# A nanobody against a DUF2249 domain-containing protein

Target sequence: MATQLNLAKAPARHGGCGCGCGDASDATPELLASSLPKVVRHGAIIGGLTSMKPGQKVVLVVDHDPLPLLTQLNRVAPDALDLAYLERGPELFRLEFTRR

Starting nanobody (both chains are numbered sequentially): DVQLVESGGGLVQAGGSLRVSCAASGRLSSRAVMGWFRQAPGKEREFVAAISRRDGSTYYADSVKGRFTISRDSAKNTVYLQMNSLKPEDTAVYYCAAGLLNVLDYFDHEELINYWGQGTQVTVSS

Predicted complex (target, then binder):
Amino acid sequence: MATQLNLAKAPARHGGCGCGCGDASDATPELLASSLPKVVRHGAIIGGLTSMKPGQKVVLVVDHDPLPLLTQLNRVAPDALDLAYLERGPELFRLEFTRR
Amino acid sequence: DVQLVESGGGLVQAGGSLRVSCAASGRLSSRAVMGWFRQAPGKEREFVAAISRRDGSTYYADSVKGRFTISRDSAKNTVYLQMNSLKPEDTAVYYCAAGLLNVLDYFDHEELINYWGQGTQVTVSS
């Protein structure tokens, strides 16, 4: 069983670079939602976002505005995260989450 | 838990002005988005205006742009809606709302609202 999570920029634990590898050390890591199996996607994203330490950031990359995910996040972990949209479609959405 | 309490509603003549306030009690994040919805008799509740508590950026429904101004007093967890050039069509119950995910441009999605006030009546007579 793989023990690693994939990040958009840095899949080193899964056969490539880890978070931040090959990029400037200050770059916010990206999480490509499509790299996660659908059956666990929402749970894995919510679990990952809420497990960050205060002040840590990740950019979620999705191909649609993820209102169902945001609604679910509001229900299970209200007040855990700040959100900023870095890119708002129409083809690609990049949401920066900051752990509070 | 967080409670939102509106005040300042009332009766005003068309063309007049009114300011409504919403105070948040409890532990509301300084990064939350706060704002206003309204519901006229027999109609669905509609978005009016929103403000980010962190940076003060604002977002308005087209029907109120240029007439309404939302502002904040982050020291007291209070937001204000200054309503100018009021029309009879602005008659509604005005609800304060708060969203914990900082989603200013999508505040008009009710499913993202975490807290609602009880509402304050604004009546604009012709």
């Amino acid at each position: 069983m793989a023990t690693q999570l994939n990040l958009a920029k840095a899949p080193a634990r899964h056969g490539g670079c880890g978070c931040g590898c090959g990029d400037a050390s200050d770059a916010t890591p990206e999480l490509l939602a499509s790299s996660l199996p659908k059956v666990v996607r929402h749970g894995a994203i919510i679990g990952g976002l809420t497990s960050m330490k205060p002040g840590q950031k990740v950019v979620l990359v999705v191909d649609h505005d993820p209102l169902p995910l945001l609604t679910q996040l509001n229900r299970v972990a209200p007040d855990a995260l700040d959100l900023a949209y870095l890119e708002r479609g129409p083809e690609l959405f990049r949401l920066e989450f900051t752990r509070r | 838990d967080v409670q939102l309490v509106e005040s300042g509603g009332g009766l005003v003549q068309a063309g007049g002005s009114l300011r409504v306030s919403c105070a948040a009690s409890g532990r509301l994040s300084s990064r939350a988005v706060m704002g206003w919805f309204r519901q006229a008799p027999g109609k669905e509740r509609e978005f009016v205006a929103a403000i980010s508590r962190r940076d003060g950026s604002t977002y308005y429904a087209d029907s109120v742009k240029g007439r309404f101004t939302i502002s904040r007093d982050s020291a007291k967890n209070t937001v204000y809606l200054q309503m100018n050039s009021l029309k009879p069509e602005d008659t509604a119950v005005y609800y304060c709302a708060a969203g914990l995910l900082n989603v200013l441009d999508y505040f008009d999605h009710e499913e993202l609202i975490n807290y609602w006030g009880q509402g304050t009546q604004v009546t604009v007579s012709s």

Every structure here is computed, and every effect comes from a prediction of the interface rather than a measurement.

## CDR3 and the target's loop and helix

The first design swaps L to I at position 100, in the binder's CDR3. Predicted affinity goes down. L100 lies against the target's loop residues P78 and D79, and its backbone hydrogen-bonds to the target's R100. Isoleucine branches closer to the backbone and may fit poorly here, though the variant has no reliable pose to confirm it. The starting sequence remains the parent, the best design so far.

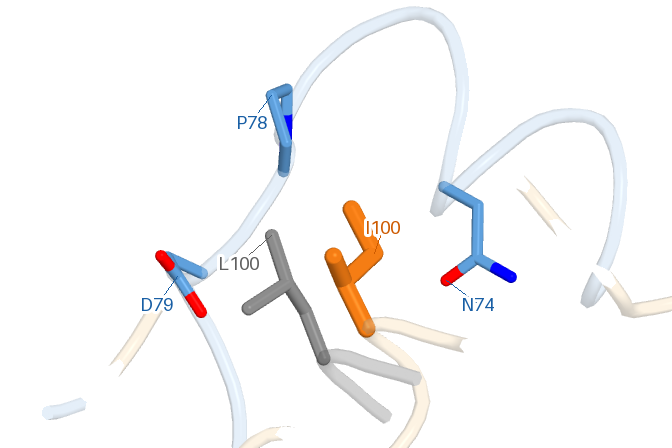
L to I at position 100 near the target's N74, P78 and D79, with the old side chain gray, the new one orange and target residues blue. Here and below, any dashes link polar atoms that lie close in one sampled model; the text counts only contacts that most of the models share.

Next come E to N at position 111 and N to S at position 114. In our computational screen, the pair is predicted to weaken binding. In the parent, E111 rests on the target's helix at T71, while N114 only grazes N74 and P78. The variant's placement is too uncertain to say which swap matters, and neither is kept.

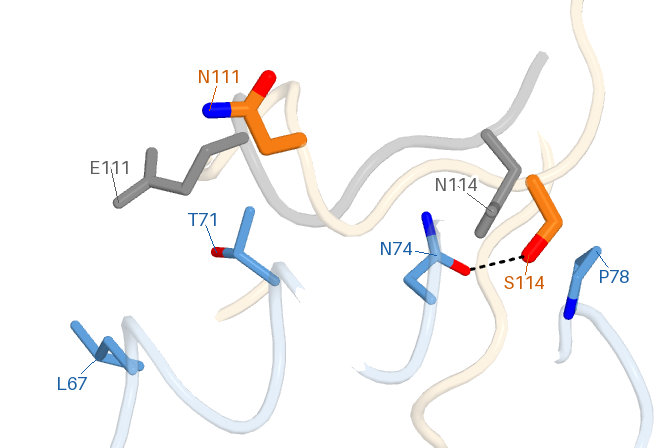
E to N at position 111 and N to S at position 114, with the target's L67, T71, N74 and P78.

Combining L to W at position 101 with E to N at position 111 is predicted to stabilize the complex greatly. L101 touches only the target's N74. Tryptophan hydrogen-bonds to N74 and spreads across L70 and L73 of the helix and L83 and F97 of the strands. N111 simply retains the T71 contact. The likeliest explanation is a large ring burying hydrophobic surface, although neither swap is tested alone. This becomes the parent.

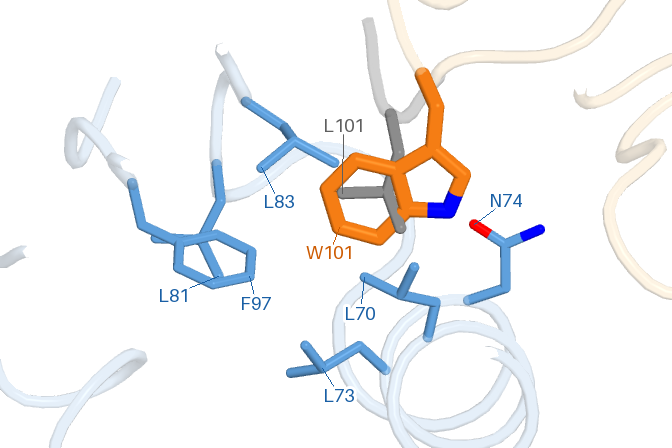
L to W at position 101 among the target's L70, L73, N74, L81, L83 and F97.

## Along the target's strands

L to Y at position 100, with D to T at position 105, gives a much worse predicted binder. Threonine cannot replace the salt bridge from D105 to the target's R88, and tyrosine adds bulk where L100 meets the target's D79. Either could hurt, but no dependable pose emerges. The parent stays.

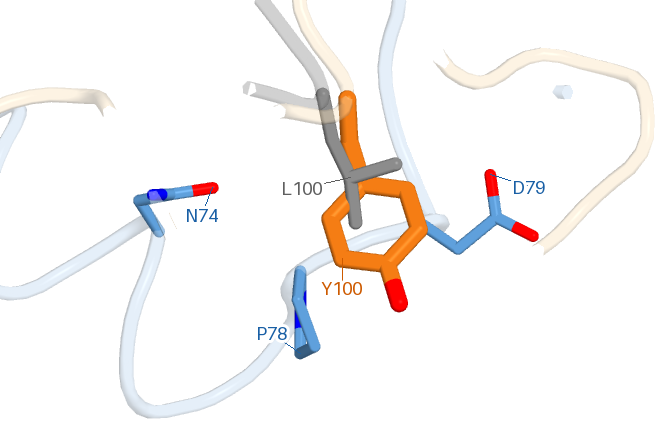
L to Y at position 100 beside the target's N74, P78 and D79.

With W to Y at position 101 and Y to F at position 106, predicted affinity falls. Y101 touches the target's N74 and L83 but misses L70, L73 and F97. F106 still meets L70, L83 and Y85, but loses L67 and, lacking a hydroxyl, the hydrogen bond to Y85. Both positions give something up, and both swaps are dropped.

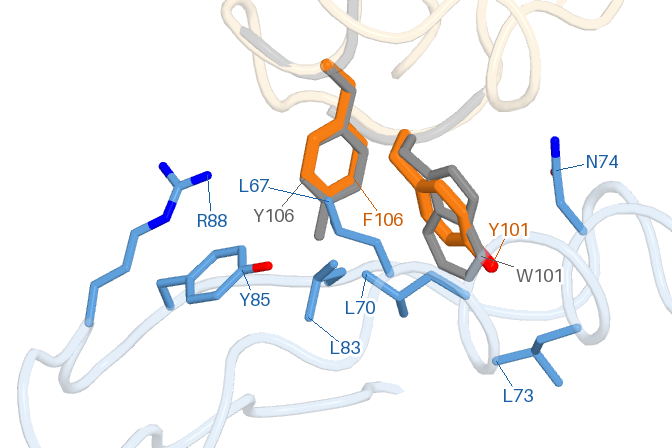
Y to F at position 106 and W to Y at position 101, with the target's L67, L70, L73, N74, L83 and Y85.

Our screen predicts that Y to L at position 106 strengthens binding. Leucine holds on to the target's L70 and Y85 while giving up L67, L83 and the Y85 hydrogen bond. Nearby, the binder's N102 gains contact with the target's D82, and W101 shifts its hydrogen bond from N74 to the backbone of L70. A smaller side chain may let the loop settle better. This is the new parent.

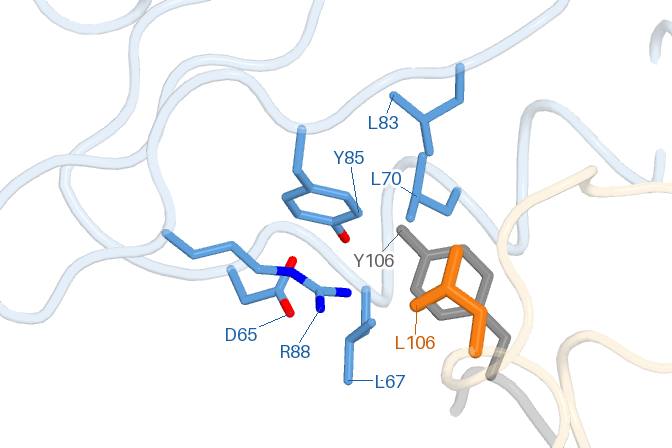
Y to L at position 106 near the target's L67, L70, L83, Y85 and R88.

## Between the helix and the strands

I to H at position 113 is predicted to destabilize the complex sharply. Neither residue touches the target consistently, so direct contacts don't explain it. The binder's L106 loses the target's L70 and N114 loses its hydrogen bond to N74, although W101 regains one there. Isoleucine may support the loop's shape, and it stays.

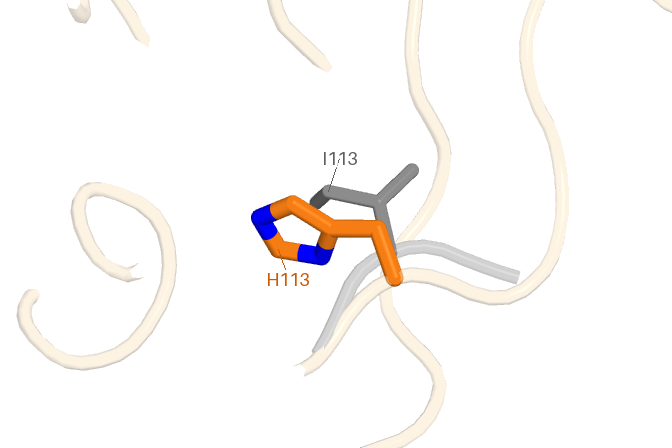
I to H at position 113, with no target residue close enough to draw.

W to F at position 101 plus N to Y at position 114 makes a far worse predicted binder. Phenylalanine contacts the target's L70, N74 and L83 but misses L73, L81 and F97, and its ring cannot donate a hydrogen bond. Y114 leans on N74 and P78 in place of hydrogen-bonding to N74. The binder's N102 and L106 also lose contacts. Neither swap is kept.

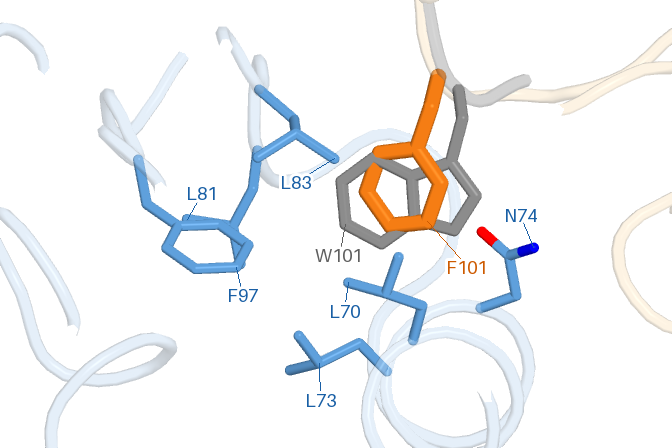
W to F at position 101 among the target's L70, L73, N74, L81, L83 and F97.

For L to D at position 106 with N to I at position 111, predicted affinity drops steeply. L106 sits against the target's L70 and Y85, whereas N111 only brushes T71. Putting a charge on that greasy surface is plausibly costly, but without a reliable pose this remains a guess. The parent is unchanged.

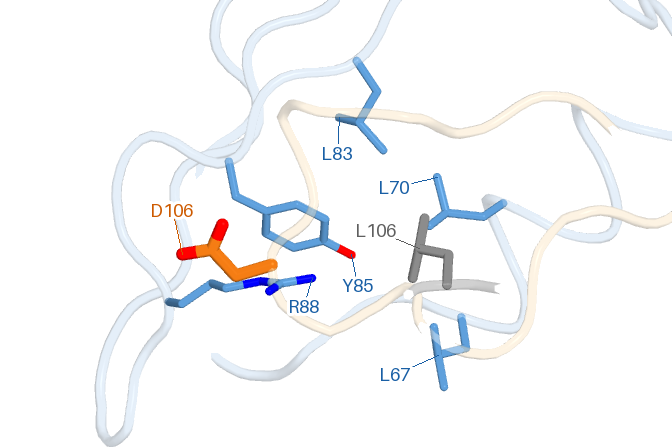
L to D at position 106, laid onto the parent's pose, with the target's L67, L70, L83, Y85 and R88.

W to F at position 101, now with L to I at position 112, is predicted to weaken binding greatly. F101 again falls short of the target's L73, L81 and F97. I112 retains L70 and the backbone hydrogen bond to N74, but loses T71. Thinner packing at both positions probably contributes, and the design is set aside.

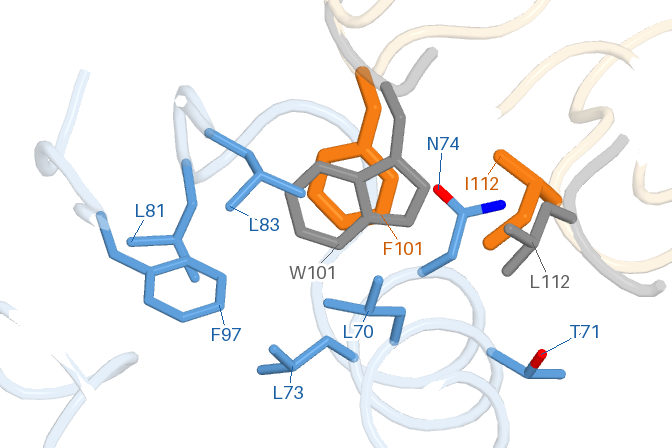
W to F at position 101 and L to I at position 112, with the target's L70, T71, L73, N74, L81, L83 and F97.

## The face of the helix

N to D at position 111 and L to F at position 112 strongly destabilize the modelled complex. D111 settles on the target's T71 and takes over the backbone hydrogen bond to N74 from position 112. F112 adds L67 to leucine's contacts with L70 and T71. However, the binder's W101 loses L81 and its hydrogen bond to L70, and L106 loses L70. The bulkier ring may unseat its neighbors. The parent stands.

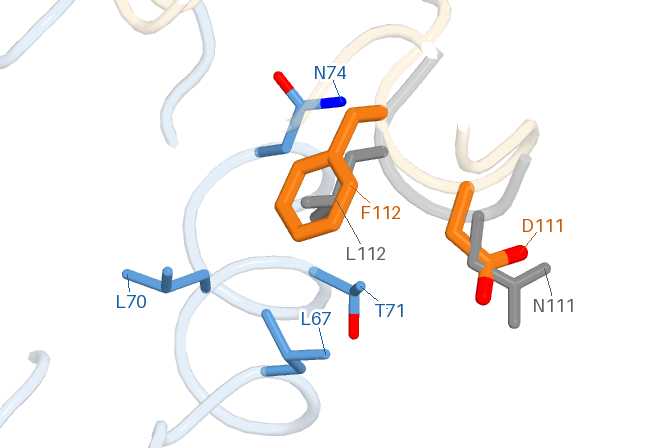
L to F at position 112 and N to D at position 111, against the target's L67, L70, T71 and N74.

H to M at position 109 yields a worse predicted binder. Both side chains rest on the target's L67, so the local contact explains little. W101 does lose its hydrogen bond to the target's L70 backbone, which may reflect a shift in the loop. Histidine stays.

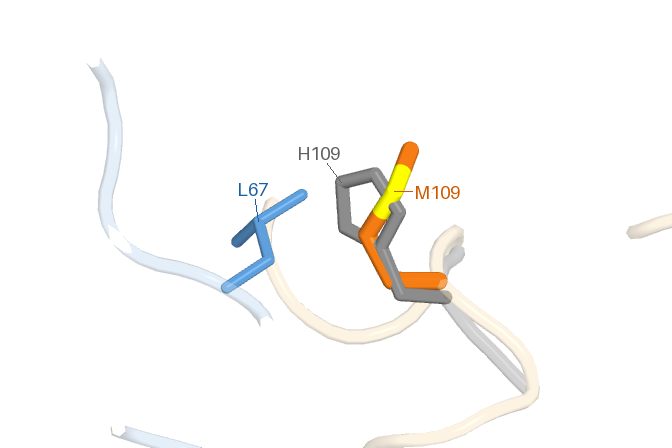
H to M at position 109 beside the target's L67.

With G to S at position 99 and D to K at position 108, predicted affinity goes up. Neither position makes lasting contact with the target, before or after. Elsewhere, N111 packs against the target's T71 and takes over the backbone hydrogen bond to N74 from L112. W101 returns its hydrogen bond to N74 and lets go of L81. A changed loop shape or charge could be responsible, but the swaps can't be separated. Both enter the parent.

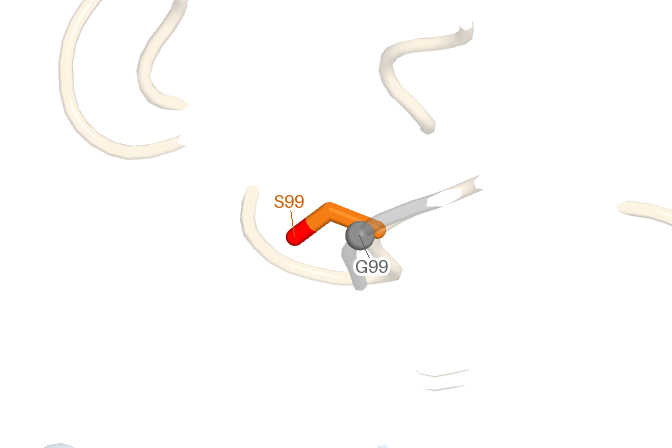
G to S at position 99, with no target residue close enough to draw.

## Around the target's D79, Y85 and N74

In our screen, L to N at position 100 with L to I at position 112 is predicted to weaken binding severely. N100 still touches the target's D79, but the backbone hydrogen bond to the target's R100 is gone. I112 gains a backbone hydrogen bond to N74 while losing both L70 and T71, which seems a poor trade on this helix. Both leucines stay.

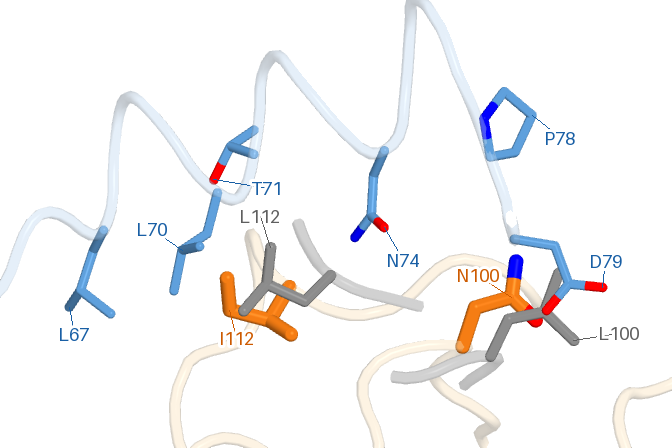
L to N at position 100 and L to I at position 112, with the target's L70, T71, N74, P78 and D79.

V to F at position 103, also paired with L to I at position 112, is predicted to destabilize the complex markedly. F103 meets the same target residues as valine, L83 and Y85, while I112 again loses L70 and T71. The binder's L100 loses its hydrogen bond, and N102 loses D82 and its hydrogen bond to the L83 backbone. Since I112 appears in other weaker designs, phenylalanine's share is unclear. Neither is retained.

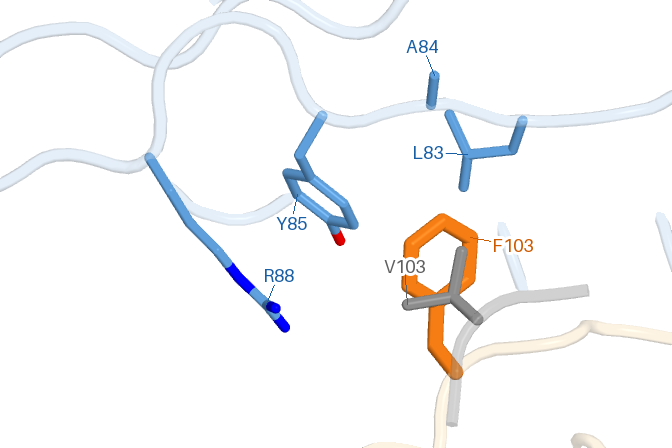
V to F at position 103 over the target's L83, A84, Y85 and R88.

N to L at position 111 and I to L at position 113 produce a worse predicted binder. L111 reproduces asparagine's contacts with the target's T71 and N74. L113, however, only skims N74, where the parent's I113 makes a backbone hydrogen bond. That loss may explain the decline, and the parent holds.

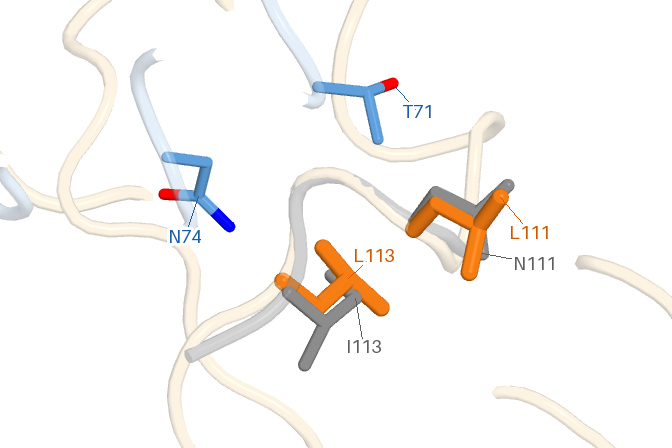
N to L at position 111 and I to L at position 113, beside the target's T71 and N74.

For L to F at position 100 with N to L at position 114, predicted affinity goes down. F100 adds the target's P78 to its D79 contact but loses the backbone hydrogen bond to the target's R100. L114 gives up asparagine's hydrogen bond to N74, and W101 and N111 lose theirs too. Gains elsewhere, including a hydrogen bond from the binder's S29 to D79, apparently don't compensate. Both swaps are discarded.

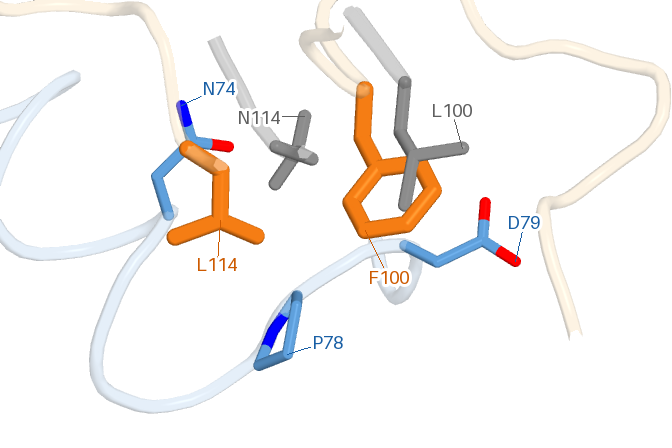
L to F at position 100 and N to L at position 114, near the target's N74, P78 and D79.

## What this target wants

The best design carries S99, W101, L106, K108 and N111. It is predicted to bind far better than the start, with a confidently modelled interface.

Final sequence: DVQLVESGGGLVQAGGSLRVSCAASGRLSSRAVMGWFRQAPGKEREFVAAISRRDGSTYYADSVKGRFTISRDSAKNTVYLQMNSLKPEDTAVYYCAASLWNVLDLFKHENLINYWGQGTQVTVSS

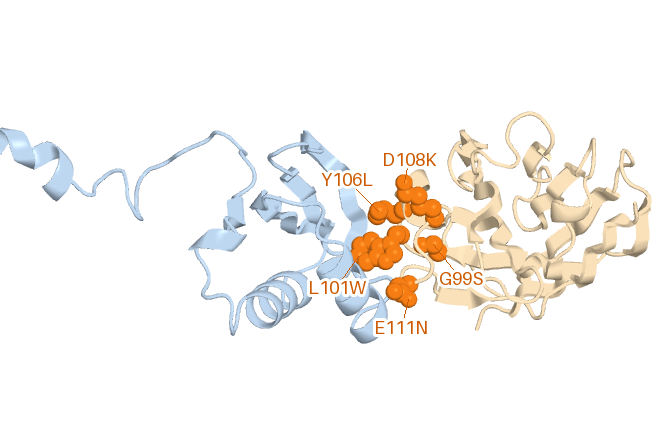
The final complex, with the target pale blue, the binder pale orange and side chains that differ from the start as orange spheres.

The predictions favor tryptophan at binder position 101, spanning the target's L70, L73, L83 and F97 while hydrogen-bonding to N74. Around it they favor moderate-sized hydrophobic side chains: L106 on the target's L70, L112 on L70 and T71, and L100 beside D79. V103 covers L83 and Y85, and H109 meets L67.

Polar contacts complete the modelled interface. The target's N74 hydrogen-bonds with the binder's N114 and, through backbone contacts, with positions 111 and 113. The binder's N102 bonds to the target's L83 backbone, while salt bridges join binder D105 to target R88 and binder R31 to target D82. Residues off the surface count as well, since the predictions prefer S99 and K108 as a pair, and isoleucine over histidine at 113.

The predictions argue against isoleucine at 100, methionine at 109 and histidine at 113, each tested alone. Smaller rings at 101, aspartate at 106, and any tested replacement of L100, L112 or N114 appear only in designs predicted to be weaker, though mostly alongside another swap.